# Swapping side chains on a minibinder for a Gemmatimonas protein

The target is a carboxypeptidase regulatory-like domain-containing protein from Gemmatimonas, possibly just one domain of it: MSATDSSGGSQDYFARIRGTVTRADGASTARAGIGVSCTGSDDQPFGVTADADANGRFEVDLNIPPVFRPLEGPVFACRVLTPYNGLPLVEKTVVIPVGTGTRPVTEVALVIP

The starting design is a 66-residue minibinder: SEEEAFKKFIEFIKKLAKKAGIEAEIELEKDKNGRFRLVSMFKAKSSKKAREFFLLFFLLYRMYLN

The site is a face of the target's sheet, including Gly33 to Ser37, Phe46 to Thr49 and Leu81, bordered by a loop from Asp42 to Pro45. The binder lays its second strand along target Gly47 to Thr49 and rests its second helix on the sheet.

All structures and outcomes here are computed, not measured. Every swap is in the binder, and each design is compared with the reference, the best design so far.

## Arg35 to Lys, Lys43 to Pro, Ser47 to His, Phe57 to Leu

Problem: Do these swaps leave predicted binding better or worse than in the starting design?

Solution: Far worse. No reliable pose emerges. Originally, binder Ser47 hydrogen-bonds to target Asp43 and binder Phe57 rests on target Thr49. Proline lacks a backbone NH and may disturb the strand, but no swap is isolated.

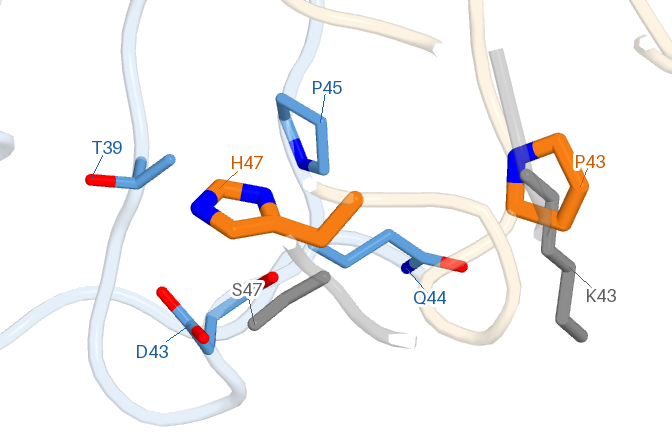
Ser47 to His and Lys43 to Pro, with old side chains gray, new ones orange, and target Thr39, Asp43, Gln44 and Pro45 blue. Each close-up shows one of several predicted models, with close polar atoms joined by dashes; the description keeps to bonds found in a majority of the models.

## Lys32 to Glu, Val39 to Leu, Ser46 to Pro, Tyr61 to Leu

Problem: Briefly, what do these swaps do to modelled binding?

Solution: They impair it greatly. The binder finds no convincing placement. One suspect is the charge reversal at binder Lys32, which had a salt bridge with target Glu59. Leucine also cannot make binder Tyr61's hydrogen bond to target Asp51.

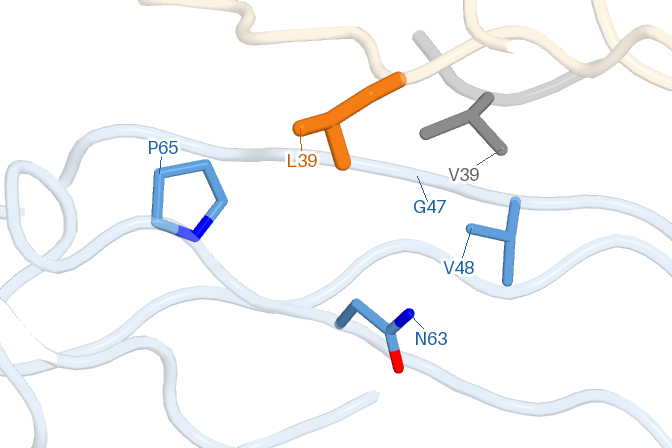
Val39 to Leu, with target Gly47, Val48, Asn63 and Pro65.

## Arg35 to Ile, Leu38 to Ser

Problem: Is the binder improved by this pair?

Solution: It appears not; predicted binding worsens. The pose becomes uncertain. Binder Arg35 lay against target Asp53, and binder Leu38 bonded to target Thr49 through its backbone. Serine keeps those backbone atoms, though it may support the strand less well.

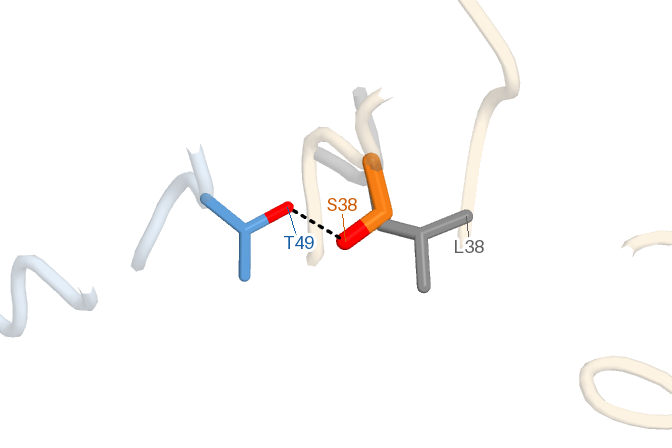
Leu38 to Ser, with target Thr49.

## Ser47 to Pro, Leu55 to Thr

Problem: Is this pair positive, negative or null for predicted affinity?

Solution: Strongly positive, most likely. Binder Pro47 gives up serine's hydrogen bond to target Asp43 but stays against it, and proline often suits the start of a helix. Binder Thr55 hydrogen-bonds to target Arg79, where leucine had no lasting contact. Either could explain the gain, and both enter the reference.

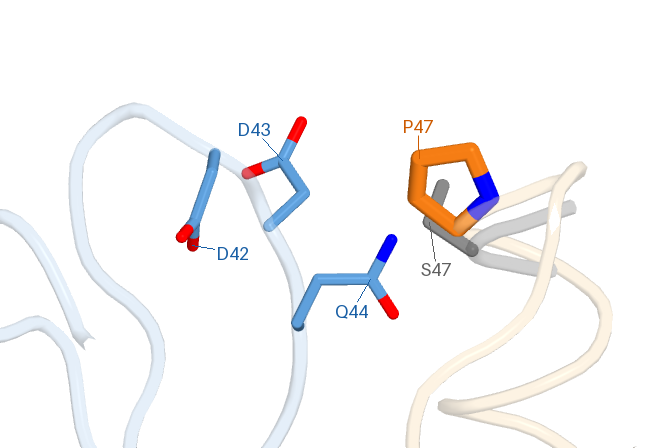
Ser47 to Pro, with target Asp42, Asp43 and Gln44.

## Val39 to Tyr

Problem: Would the binder be expected to bind better or worse after this swap?

Solution: Worse, apparently. Valine touches target Phe46, whereas tyrosine lies on target Val48 and hydrogen-bonds to the backbone of target Asp61. Binder Arg37 loses its own bond to that backbone, so the new bond may merely replace an old one.

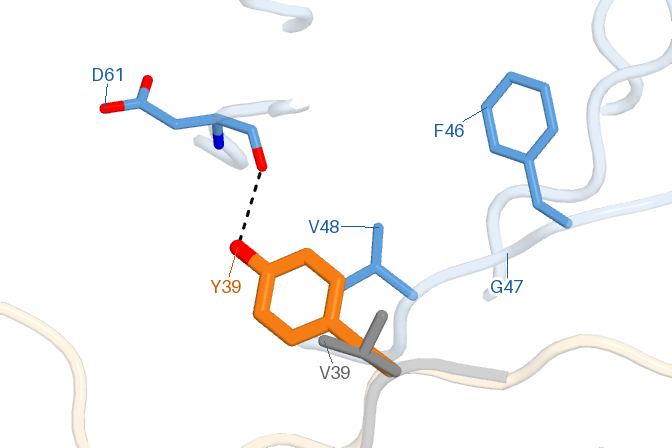
Val39 to Tyr, with target Phe46, Gly47, Val48 and Asp61.

## Phe54 to Val

Problem: Does this swap leave modelled binding better or worse than the reference?

Solution: Far worse. The phenylalanine ring covers target Val36, Ser37, Gly47 and Leu81, while valine reaches only target Pro45. Glycine and serine leave room on a sheet's surface, and a short side chain probably cannot fill it.

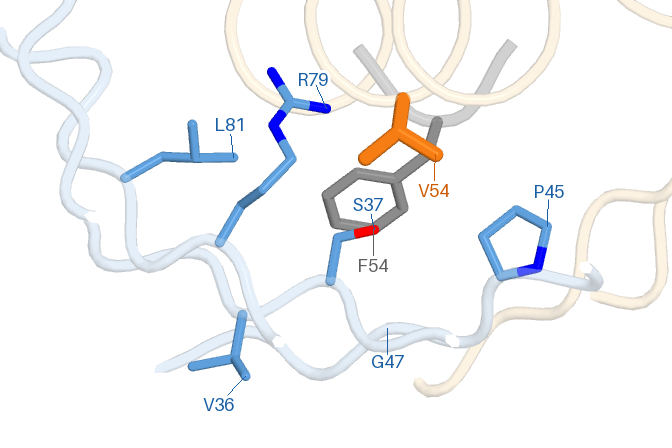
Phe54 to Val, with target Val36, Ser37, Pro45, Gly47, Arg79 and Leu81.

## Met41 to Trp, Phe57 to Pro

Problem: In short, how does predicted binding respond?

Solution: It suffers badly. No dependable complex is found. Flexible binder Met41 had fitted against target Phe46 and Phe68, and binder Phe57 against target Thr49. Tryptophan may be too bulky, or a mid-helix proline may distort the fold.

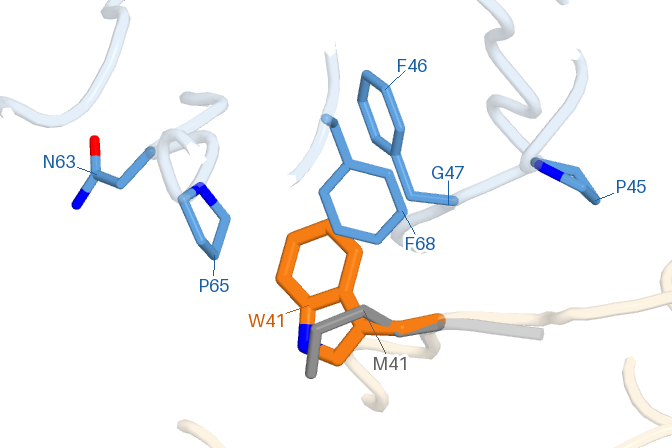
Met41 to Trp, with target Phe46, Pro65 and Phe68 among its neighbours.

## Ser40 to Leu, Met41 to Phe, Phe54 to His, Thr55 to Gln

Problem: Do these swaps improve the binder?

Solution: It appears not; computed binding worsens. Binder Leu40 and Phe41 add contact with target Gly47 and Pro65, respectively. However, binder His54, while hydrogen-bonding to target Ser37, leaves target Val36 and Leu81, and binder Gln55 only grazes target Arg79. The losses plausibly outweigh the gains.

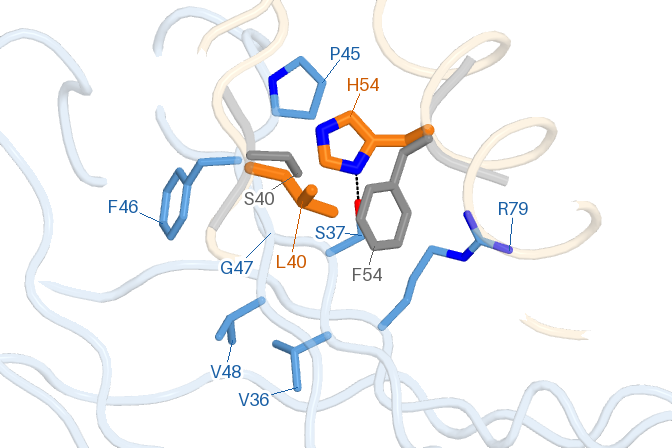
Phe54 to His and Ser40 to Leu, with target Val36, Ser37 and Pro45 to Val48.

## Tyr61 to Arg

Problem: How does this swap rate for predicted affinity?

Solution: Strongly negative, most likely. Tyrosine rests on target Thr49. Arginine instead forms a salt bridge with target Asp51 and bonds to the backbone of target Arg31. The pose shifts, and binder Lys32 and Arg37 lose their links to target Glu59 and Asp61. The new charge pair seems not to repay that rearrangement.

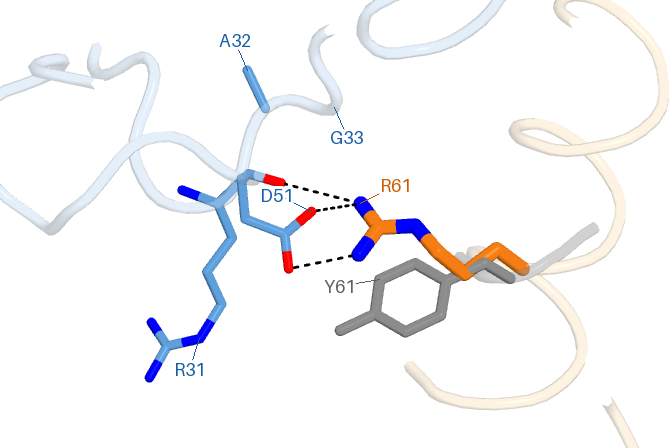
Tyr61 to Arg, with the old binder laid onto the new pose, beside target Arg31, Ala32, Gly33 and Asp51.

## Lys43 to Leu

Problem: Should we expect better or worse binding?

Solution: Far worse, apparently. Leucine keeps lysine's contact with target Gln44 and adds target Phe68, so the contacts don't explain the drop. Lysine's positive charge may be useful near the target's acidic loop.

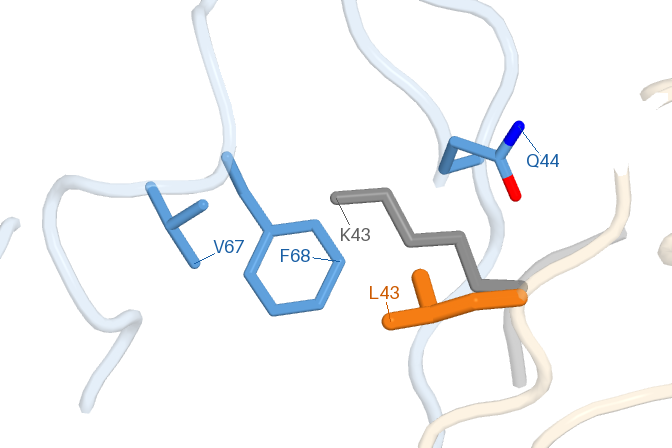
Lys43 to Leu, with target Gln44, Val67 and Phe68.

## Arg35 to Trp, Phe42 to Ile

Problem: Is predicted binding better or worse with this pair?

Solution: Far worse. Binder Trp35 spreads over target Arg31 and Asp51 to Asp53, a patch arginine only skimmed. Binder Ile42 keeps the backbone bond to target Pro45, but binder Phe54 loses target Leu81. Covering charged residues with a ring while loosening a hydrophobic contact may be a poor trade.

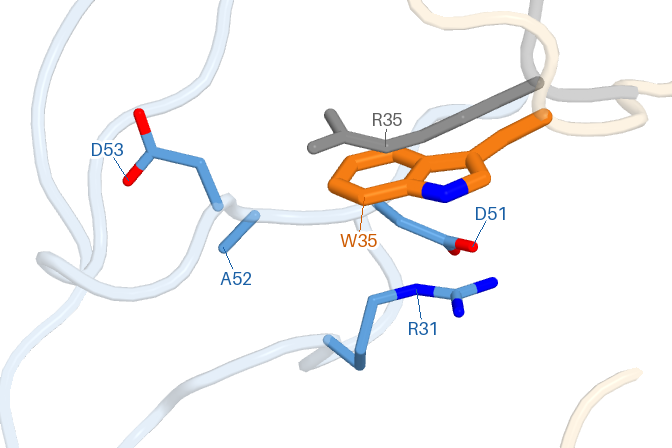
Arg35 to Trp, with target Arg31, Asp51, Ala52 and Asp53.

## Lys43 to Phe, Phe54 to Leu, Arg62 to Lys, Asn66 to Trp

Problem: Briefly, what happens to modelled binding?

Solution: It falls sharply. The pose moves. Binder Leu54 touches target Gly35 and Leu81 but misses target Val36, Ser37 and Gly47, and binder Lys62 loses target Pro83. Binder Phe43 and Trp66 find aromatic partners, apparently without compensating. Blame cannot be assigned, though shrinking position 54 and removing Lys43 each hurt alone.

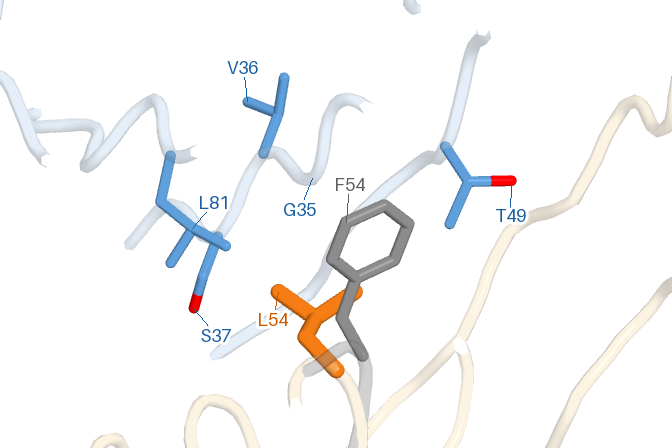
Phe54 to Leu, with the old binder laid onto the new pose, beside target Gly35 to Ser37, Thr49 and Leu81.

## Ser40 to Ala

Problem: Is the binder improved by this swap?

Solution: It appears so; predicted binding improves. The backbone bond to target Gly47 stays. Elsewhere, binder Arg51 gains a salt bridge with target Glu91 and binder Phe54 reaches target Pro45, while binder Phe42 loses its backbone bond to Pro45. A small nonpolar side chain may let the surfaces settle more comfortably. Ala40 joins the reference.

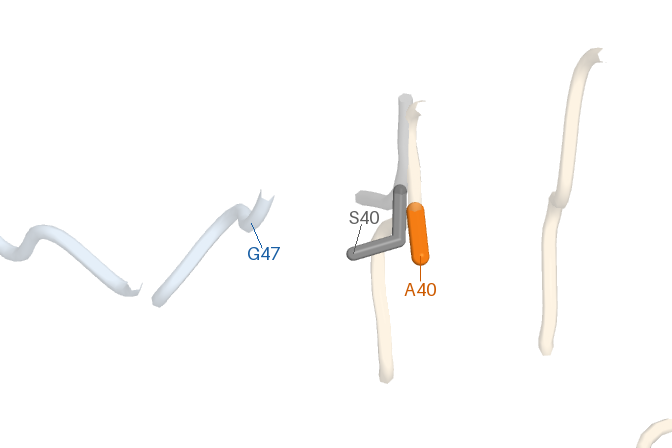
Ser40 to Ala, with target Gly47.

## Arg37 to Lys, Ala40 to Asn, Tyr61 to Asp, Met63 to His

Problem: Are these swaps positive, negative or null for computed affinity?

Solution: Strongly negative, most likely. No trustworthy pose remains. Binder Tyr61, which in this reference hydrogen-bonds to target Asp51, becomes an acid that could repel it. Binder Asn40 may also crowd target Gly47, but the causes cannot be separated.

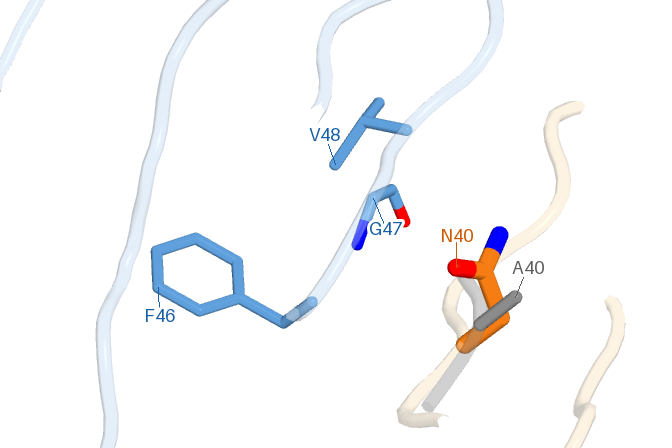
Ala40 to Asn, with the variant laid onto the earlier pose, beside target Phe46, Gly47 and Val48.

## Arg37 to Leu, Arg51 to Gln, Phe54 to Trp, Asn66 to His

Problem: Would binding be predicted to get better or worse?

Solution: Better. Binder Trp54 retains most of phenylalanine's footprint and extends to target Gly35, Val36, Val48 and Leu81. Binder Gln51 gives up the salt bridge with target Glu91, but escapes the like charge of target Arg79 and bonds to the backbone of target Asp43. Binder His66 trades the backbone of target Arg31 for a hydrogen bond to target Asp51, while binder Leu37 makes little contact. Credit cannot be divided, and all four swaps enter the reference.

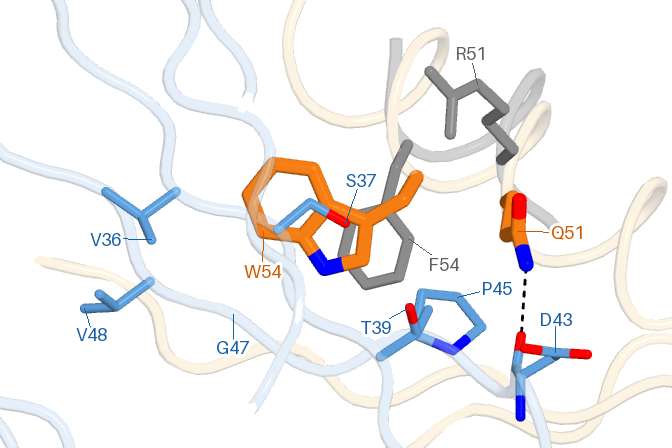
Phe54 to Trp and Arg51 to Gln, with target Val36, Ser37, Thr39, Asp43, Pro45, Gly47 and Val48.

## Gln51 to Leu

Problem: Does this swap leave predicted binding above or below the reference?

Solution: Below. Leucine still touches target Pro45, but loses target Thr39 and the hydrogen bond to the backbone of target Asp43. Glutamine's amide seems to earn its place beside this loop.

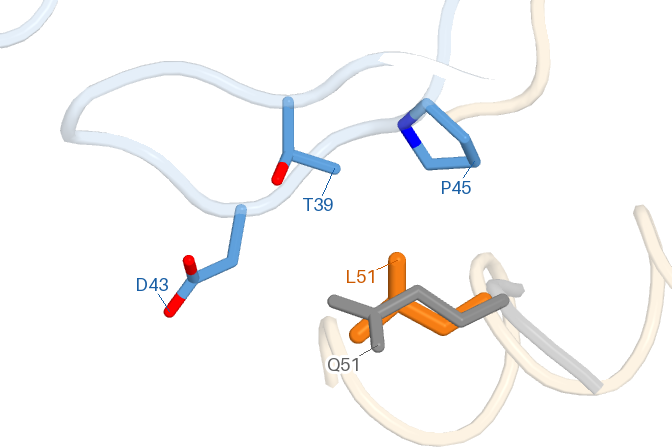
Gln51 to Leu, with target Thr39, Asp43 and Pro45.

## Arg62 to Phe

Problem: In brief, what is the computed effect on binding?

Solution: A large loss. Arginine leans on target Pro83, and phenylalanine adds target Gly33, Ile34 and Leu89. Across the interface, though, binder Met41, Phe42 and Lys43 lose contacts with target Phe46, Pro45 and Gln44. The ring may gain its seat at the strand's expense.

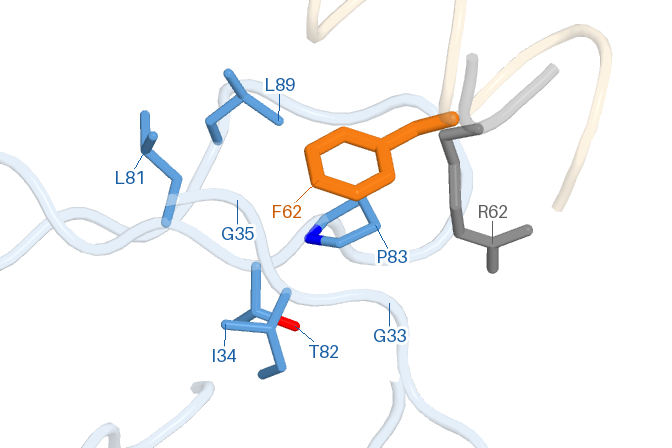
Arg62 to Phe, with target Gly33 to Gly35, Leu81 to Pro83 and Leu89.

## Tyr61 to Gln

Problem: Does this swap improve the binder?

Solution: It appears not; predicted binding is about the same. Glutamine rests on target Thr49 as tyrosine does, suggesting the ring is dispensable. Binder Arg62 leaves target Pro83 and replaces binder His66 as the partner of target Asp51. The reference keeps Tyr61.

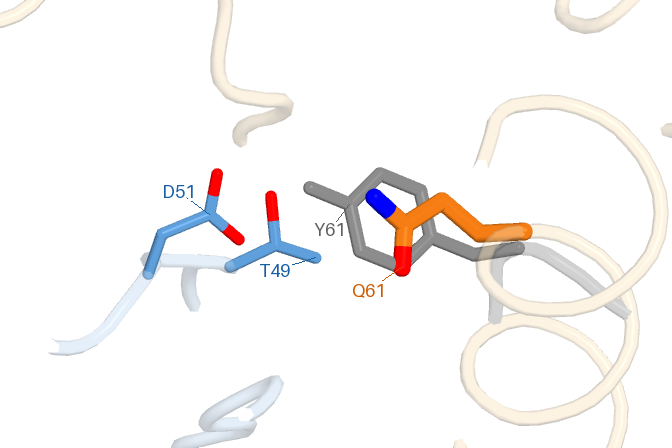
Tyr61 to Gln, with target Thr49 and Asp51.

## What this target wants

The best design carries Arg37 to Leu, Ser40 to Ala, Ser47 to Pro, Arg51 to Gln, Phe54 to Trp, Leu55 to Thr and Asn66 to His. It is predicted to bind far better than the start, with a confidently modelled interface.

Its sequence: SEEEAFKKFIEFIKKLAKKAGIEAEIELEKDKNGRFLLVAMFKAKSPKKAQEFWTLFFLLYRMYLH

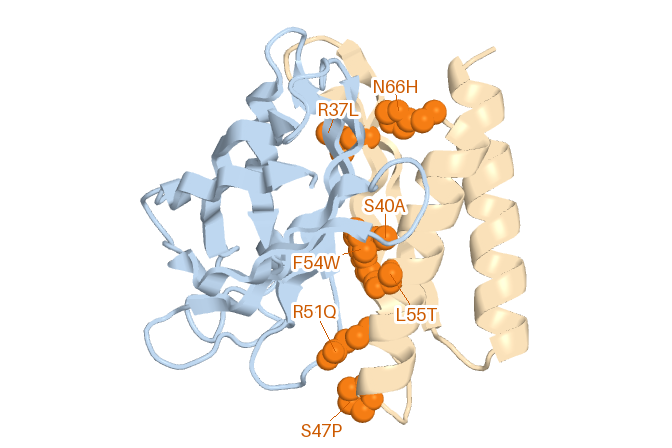
The final complex, with the target pale blue, the binder pale orange and the changed side chains as orange spheres.

The predictions favor a binder strand whose backbone, at positions 38, 40 and 42, pairs with target Thr49, Gly47 and Pro45. Alanine suits position 40, Met41 meets target Phe46 and Phe68, and lysine is preferred at 43.

On the binder helix, they favor large aromatics over the target's sheet: Trp54 across Gly35 to Ser37, Gly47 and Leu81, with Phe58 beside it on Gly33 to Gly35 and Pro83. Around these, binder Pro47 and Gln51 meet the target's Asp43 loop, binder Thr55 bonds to target Arg79, and binder His66 to target Asp51. Position 61 accepts neutral tyrosine or glutamine against target Thr49.

The models argue against smaller side chains at 54, charge at 61, tyrosine at 39, and hydrophobic replacements at 43, 51 or 62, even where these add contacts.